The target is a CARDB domain-containing protein, or possibly one domain of it. The site lies mostly on its beta strands, where exposed nonpolar and aromatic side chains sit among charged ones, and the binder is a helical miniprotein of 63 residues. Every structure and binding outcome described here comes from computational prediction rather than measurement.

Target sequence: MLLLLAAAVLAASGPSACPSDLMVDDPRLKVVRSTDKAFDNYIVTVDVKNDGHDGQGAAIAQRLDLVKDGKVIGTQPIPALGAAVTYPAAFRMQLPHVKKRMPITVTFHYVLADQHDAARENCKNDNDLLTATLQ

Starting binder: DDAERIYFALRDRLVKKLAASGASDETIRAWVEKFSERFYEFFFEKNGAGIPDFIAFWRRLLQ

The predicted pose of the binder on its target:
């Protein structure tokens, strides 16, 4: 990751060619004991990373959405992230109980709110989505 | 809901305080994850009964 960014900076020959680049990575699932047998309870966590060379502006408005079966089932704000910072974002997820638990598929969607300089705050948008099947 | 909004603010304060104390990014990541898991465990384990005490404790600690 750092090597890739360093190579890109050297190739581009300019600081701030990709100032901030938000991506999602390393999704994980934690089962939580349920007091209600009608439900299975989970904490779903993903890392939000700033893979760019510069920190984001302090006034940035951005969020992470958790999507399941085409529907947003959770949303949360993400603070401005410094360069190379990894920020774990956790969601609660409650599903109807099933006897035979199958892998759970969700999508994490980073969203940058409308900005004058969206390219500065997230210079690439091919890494803003991650679909994961979690055990 | 108001508890989750407060939790997001406390999460941000935790990061700032740990960074100001010189904690590494790796340490901050680990603390934020544990903090977040504990908050959501209260939603599930006791129908949220522990959330007011959790918020009061951390609000005082992270002021």
């Amino acid at each position: 990751m750092l090597l890739l960014l360093a190579a890109a900076v050297l190739a581009a020959s300019g600081p701030s060619a990709c100032p901030s680049d938000l991506m999602v990575d390393d999704p994980r699932l934690k089962v939580v004991r349920s007091t209600d047998k009608a439900f299975d309870n989970y904490i779903v966590t993903v890392d939000v990373k700033n893979d760019g060379h510069d920190g984001q502006g302090a006034a940035i408005a951005q969020r992470l959405d958790l999507v399941k079966d085409g529907k947003v089932i959770g949303t949360q704000p993400i603070p401005a992230l410094g360069a190379a910072v990894t920020y774990p974002a956790a969601f609660r997820m409650q599903l109807p109980h099933v006897k035979k638990r199958m892998p759970i598929t969700v999508t994490f969607h980073y969203v940058l709110a409308d900005q004058h300089d969206a390219a500065r705050e997230n210079c690439k948008n091919d890494n803003d989505l991650l679909t994961a099947t979690l055990q | 809901d108001d508890a989750e909004r407060i939790y997001f603010a406390l999460r941000d304060r935790l990061v700032k305080k740990l960074a100001a104390s010189g904690a590494s990014d790796e340490t901050i990541r680990a603390w934020v994850e544990k903090f977040s898991e504990r908050f959501y465990e209260f939603f599930f384990e006791k129908n949220g009964a522990g959330i007011p005490d959790f918020i009061a404790f951390w609000r005082r600690l992270l002021q």

Each step makes substitutions in the running best, initially this starting binder, and is compared with it.

The first step changes Arg11 to Gln, Asp25 to Lys and Arg29 to Glu. Arg11, on helix 1, hydrogen bonds to the target's Gln76, Tyr87 and Pro77 backbone. On helix 2, Asp25 grazes target Val85, while Arg29 forms salt bridges with target Asp26 and Asp47. Predicted affinity decreases sharply, and no reliable pose emerges. Placing a glutamate opposite those aspartates is a plausible cause, although the other substitutions may contribute.

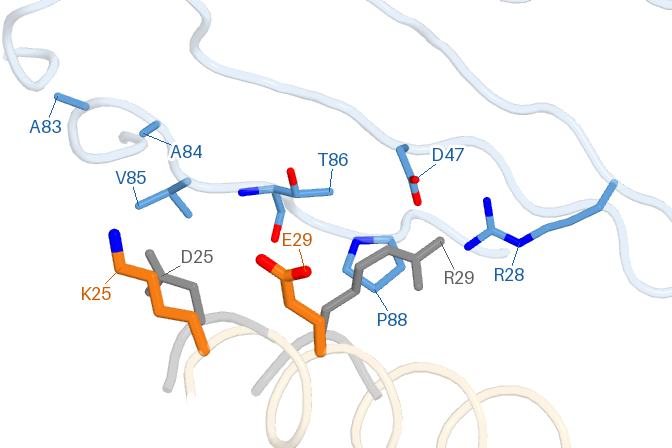
Arg29 to Glu and Asp25 to Lys near target Arg28, Asp47 and Val85, with old side chains in gray, new ones in orange and target residues in blue. In every panel, a dashed line is a polar contact in that particular model; only those that persist from model to model count as bonds in the text.

Step two changes Arg29 to Leu, Glu33 to Trp and Tyr40 to Leu, all on helix 2. Arg29 pairs with the target's aspartates, Glu33 pairs with its Arg28, and Tyr40 lies against its Ile43, Ala90, Phe91 and Arg92. Computed binding goes down steeply, leaving the binder's placement uncertain. Nonpolar replacements cannot make salt bridges, and leucine lacks tyrosine's flat ring, so several losses probably add up.

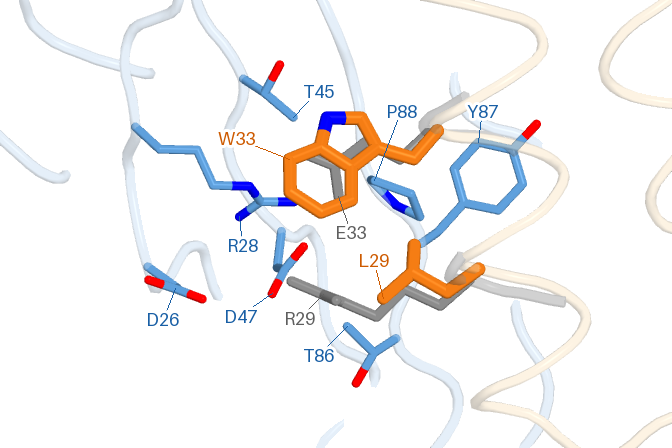
Arg29 to Leu and Glu33 to Trp beside target Asp26, Arg28, Asp47 and Pro88.

Next come Phe8 to Lys, Glu37 to Ile and Glu45 to Leu. Phe8 rests on target Gln76 and Pro77, Glu37 pairs with target Lys30, and Glu45, in a loop, only brushes target Arg33. The variant badly underperforms in silico and has no dependable pose. Giving up both aromatic packing and a charge pair could explain this, but their shares are unknown.

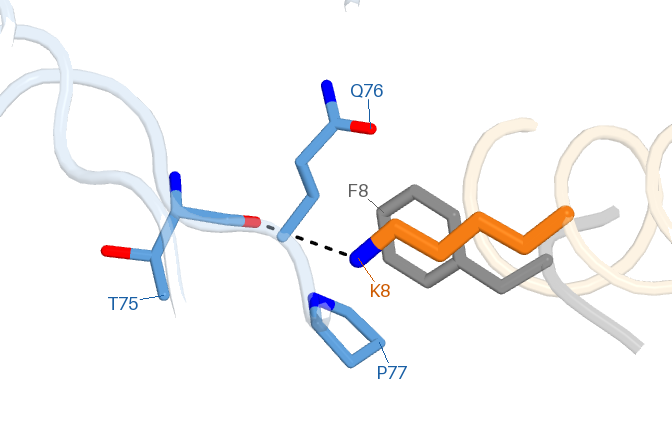
Phe8 to Lys beside target Thr75, Gln76 and Pro77.

Step four changes Asp25 to Glu, Arg29 to Tyr and Glu33 to Arg. Asp25 hardly reaches the target, whereas Arg29 and Glu33 each meet an opposite charge there. The combination is expected to reduce affinity greatly. Glu25 hydrogen bonds to the target's Gly82 backbone and Tyr29 packs around its Pro79, Leu81 and Tyr87, but Arg33 now faces its Arg28, and binder Glu37 loses target Lys30. The new contacts apparently cannot make up for the disrupted charge pattern.

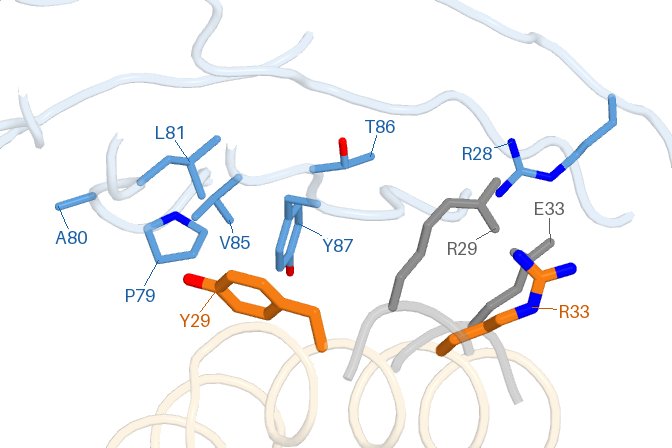
Arg29 to Tyr and Glu33 to Arg near target Arg28, Pro79, Leu81 and Tyr87.

Step five makes one substitution, Glu37 to Arg, at a residue that forms a salt bridge with target Lys30. This is predicted to destabilize the complex severely, and no convincing pose remains. The likely reason is that attraction to the lysine has become repulsion.

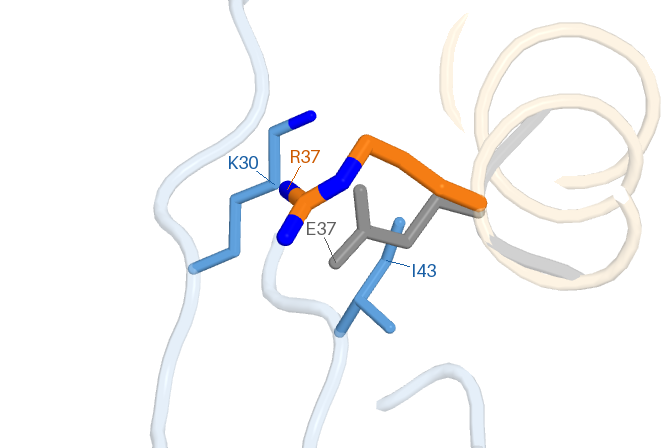
Glu37 to Arg beside target Lys30 and Ile43.

Step six combines Phe8 to Trp, Glu33 to Asp and Glu37 to Asp. The old residues touch, respectively, the target's Gln76 and Pro77, its Arg28 and Pro88, and its Lys30. Predicted affinity increases, and all three substitutions enter the running best. Trp8 covers the same residues as before, both aspartates keep their salt bridges, and Asp37 also packs against target Lys30 and Ile43. Binder Asp25 gains a hydrogen bond to target Thr86, while some contacts of binder Arg11 and Arg29 lapse. Shorter acids may preserve the charge pairing in a snugger fit, but no single substitution can be credited.

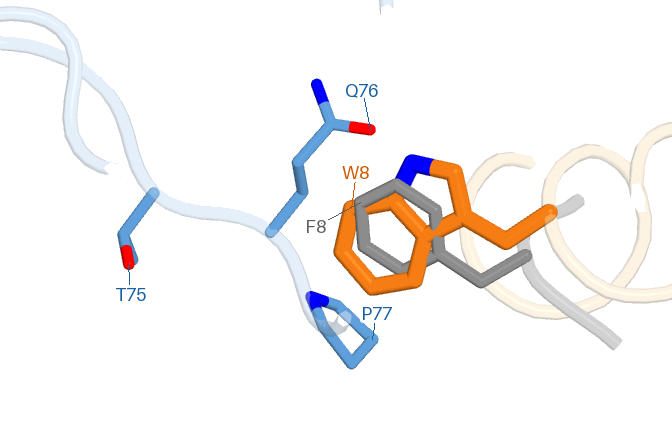
Phe8 to Trp beside target Thr75, Gln76 and Pro77.

Step seven changes Trp8 to His, where the indole ring rests on target Gln76 and Pro77. Computed binding is essentially unchanged, so Trp8 stays. Histidine only skims these residues, while binder Glu4 gains a salt bridge to target Arg92. Unless that compensates, a large ring seems unnecessary here, which cautions against attributing the previous gain to tryptophan.

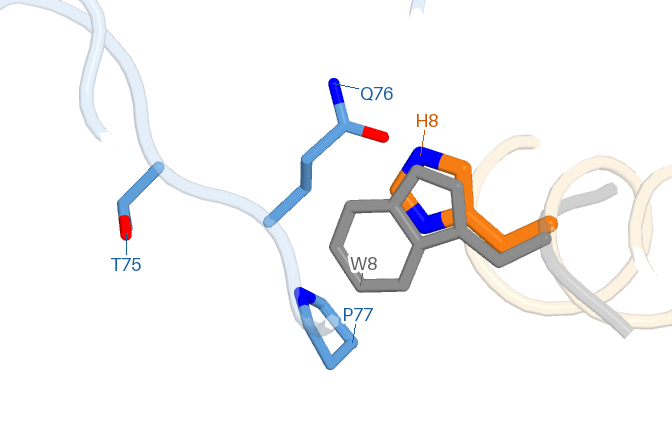
Trp8 to His beside target Gln76 and Pro77.

Step eight changes Tyr40 to Trp, at the ring that spans target Ile43, Ala90, Phe91 and Arg92. Predicted affinity falls a long way. Tryptophan still touches the target's Ile43 and Arg92 but loses its Ala90 and Phe91. The larger ring probably cannot settle as tyrosine does, so more bulk yields less packing.

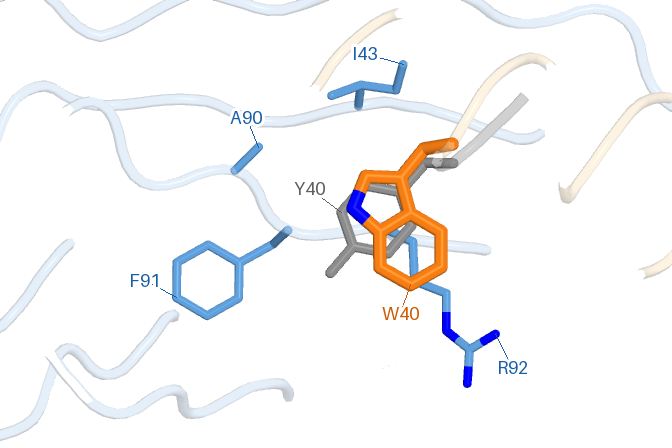
Tyr40 to Trp among target Ile43, Ala90, Phe91 and Arg92.

Step nine joins Tyr40 to Trp with Asp33 to Tyr and Asp37 to Trp. Tyr40 occupies the patch just described, and the aspartates pair with target Arg28 and Lys30. This design underperforms in silico by a wide margin. The binder adopts a different pose, with Tyr33 and Trp37 around target Tyr87 and Trp40 on target Pro77. The lost charge pairs may have helped hold helix 2 in register, though Trp40 alone already lowers predicted affinity.

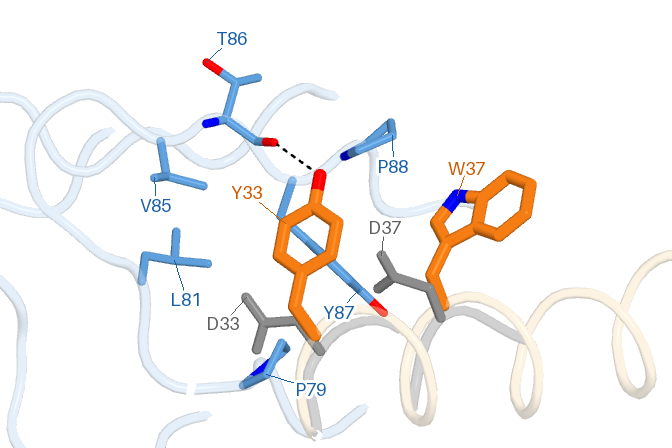
Asp33 to Tyr and Asp37 to Trp near target Leu81, Val85, Tyr87 and Pro88.

Step ten changes Arg11 to Lys, Asp12 to Tyr and Tyr40 to Lys. Arg11 hydrogen bonds to target Gln76 and Tyr87, Asp12 lies against target Pro79, and Tyr40 covers the patch beside target Arg92. Computed binding drops heavily, with no trustworthy pose. Lys40 would remove the ring and bring positive charge near that arginine, one possible cause among several.

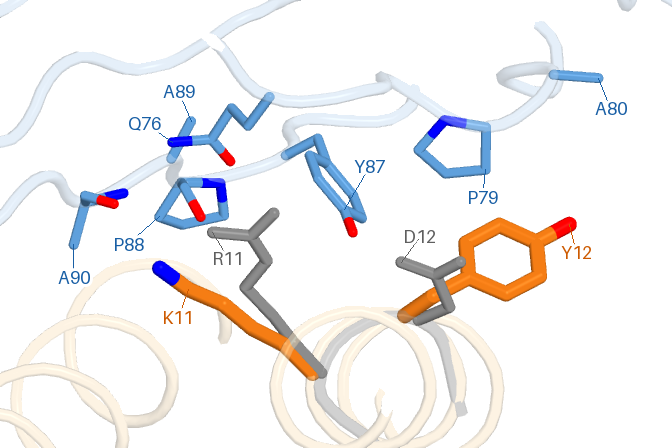
Arg11 to Lys and Asp12 to Tyr near target Gln76, Pro79 and Tyr87.

In step eleven the substitutions are Arg11 to Val, Asp25 to Glu and Ser36 to Phe. Arg11 bonds to target Gln76 and Tyr87, Asp25 bonds to target Thr86, and Ser36 is just within reach of target Ala90. Together they are predicted to destabilize the complex strongly. The binder moves elsewhere, putting Val11 on target Pro96, Glu25 near target Asp36, and Phe36 around target Val98 and Met102. Valine cannot supply arginine's hydrogen bonds, and phenylalanine may be too bulky for the original interface.

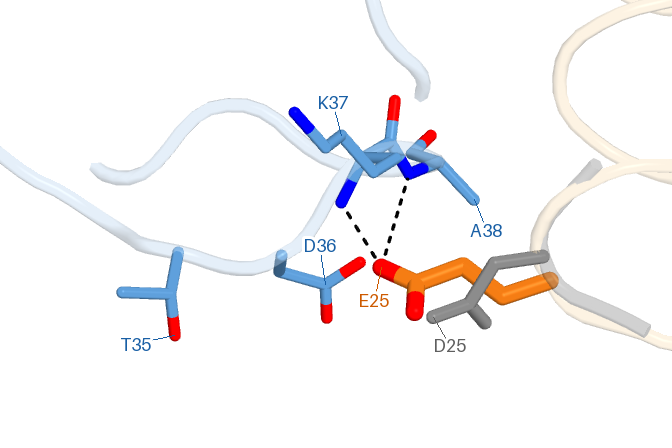
Asp25 to Glu near target Asp36, Lys37 and Ala38.

Step twelve changes Glu41 to Pro, at a helix 2 residue that pairs with target Lys30. The substitution is expected to reduce affinity substantially. Proline makes only glancing contact with target Val32, and binder Asp37 loses target Ile43. Besides removing the charge, proline lacks the backbone NH that helical hydrogen bonding needs, so it may distort the helix.

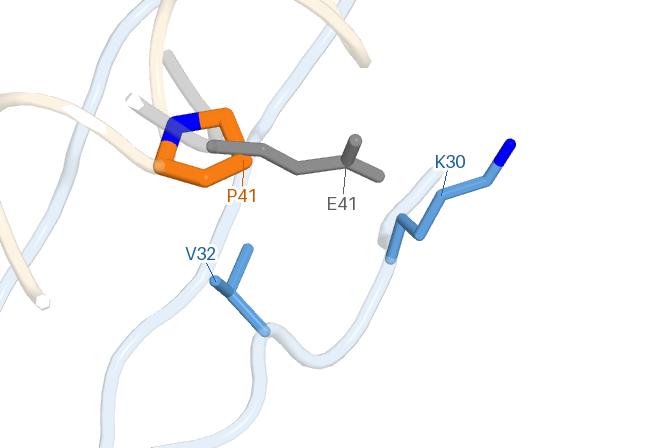
Glu41 to Pro beside target Lys30 and Val32.

Step thirteen changes Arg11 to Lys, Asp25 to Pro and Glu41 to Asp. The old side chains engage target Gln76 and Tyr87, target Thr86, and target Lys30, respectively. Predicted affinity decreases greatly. Lys11 still packs on target Tyr87, but its hydrogen bond goes to the target's Pro88 backbone, while Pro25 and Asp41 scarcely meet the target. Lysine may be a poor stand-in for arginine's branched donor group, though the effects cannot be separated.

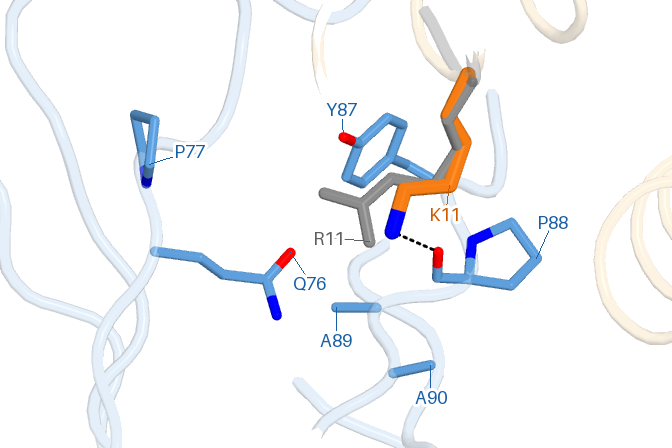
Arg11 to Lys near target Gln76, Tyr87 and Pro88.

Step fourteen changes Phe43 to Trp, where the binder's ring lies against target Arg92. The variant outperforms the running best in silico and replaces it. Trp43 keeps that contact, binder Glu4 gains a salt bridge to the same arginine, and binder Asp25 loses its hydrogen bond to target Thr86. The broad, electron-rich indole plausibly suits arginine better than a phenyl ring does. The Glu4 bridge is a weaker explanation, since it also appears in variants without a predicted gain.

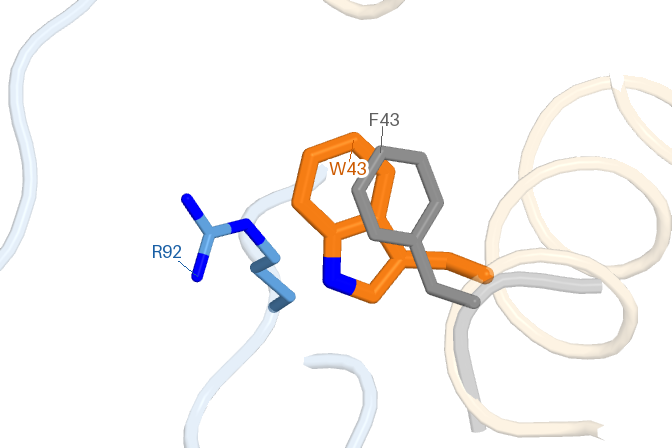
Phe43 to Trp beside target Arg92.

Step fifteen changes Tyr40 to His, returning to the ring on target Ile43, Ala90, Phe91 and Arg92. Computed binding goes down sharply, and the pose becomes unreliable. Histidine is smaller and more polar than tyrosine. Taken with the tryptophan result, this suggests that the patch needs a particular size and shape of ring.

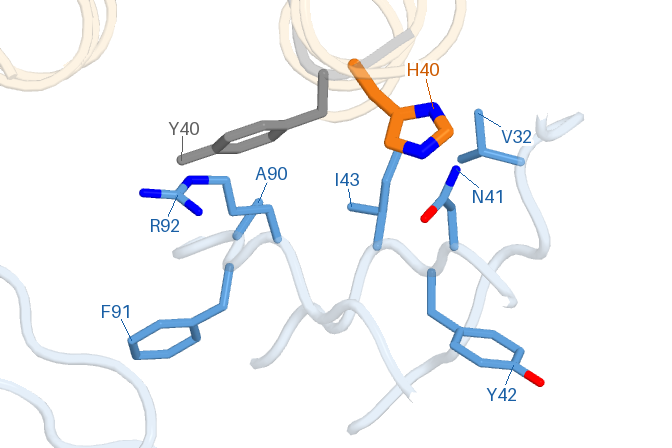
Tyr40 to His among target Ile43, Ala90, Phe91 and Arg92.

Step sixteen changes Glu41 to Ile, again at a partner of target Lys30. Predicted affinity holds about steady, and Glu41 is retained. Isoleucine trades the salt bridge for packing on target Val32. The charge therefore looks replaceable, perhaps because binder Asp37 also serves that lysine, and proline's effect more likely arises from the backbone.

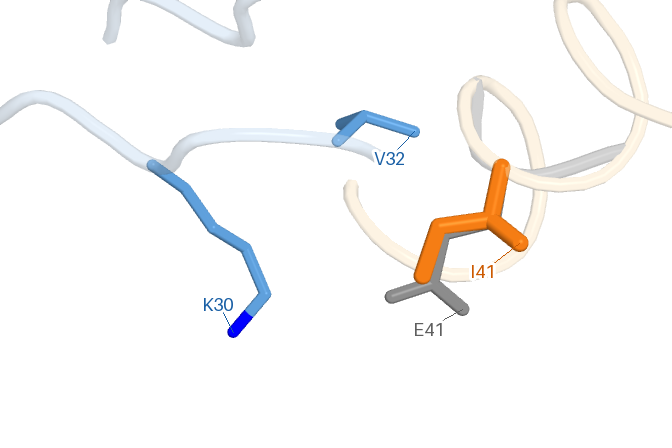
Glu41 to Ile beside target Lys30 and Val32.

The best design overall comes from step fourteen and carries Phe8 to Trp, Glu33 to Asp, Glu37 to Asp and Phe43 to Trp. Its interface is modelled with confidence, and it is predicted to bind better than the starting binder.

Final binder: DDAERIYWALRDRLVKKLAASGASDETIRAWVDKFSDRFYEFWFEKNGAGIPDFIAFWRRLLQ

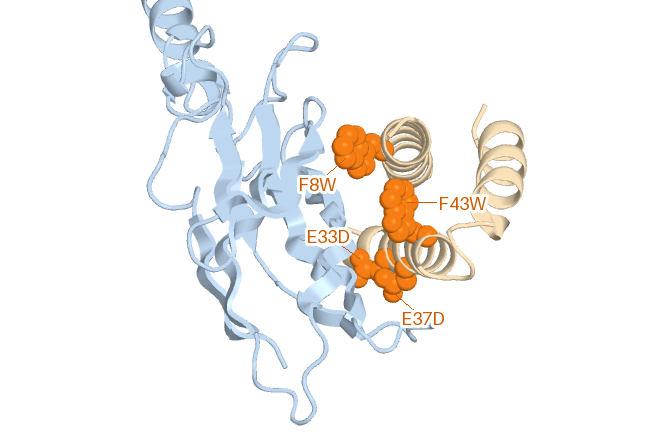
The whole final complex, with the target in pale blue, the binder in pale orange and the substituted side chains as orange spheres.

Against this target, the predictions favor matched charges followed by well-fitted rings along helix 2. Binder Arg29 faces target Asp47, and acids at binder positions 33 and 37, aspartates in the best design, face target Arg28 and Lys30. Binder Tyr40 fits the target's Ile43, Ala90 and Phe91, while binder Trp43 and Phe44 join it around target Arg92. On helix 1, Arg11 supplies hydrogen bonds to target Gln76 and Tyr87. The evidence is firmest for positions 37, 40 and 43, which were substituted singly; positions 11, 29 and 33 changed only in combinations, and Phe44 was never varied. There is some freedom at position 8, which accepts histidine, and position 41, which accepts isoleucine. The predictions argue against reversing the paired charges, trading them for bulky nonpolar groups, replacing Tyr40 even with tryptophan or histidine, and putting proline at position 41.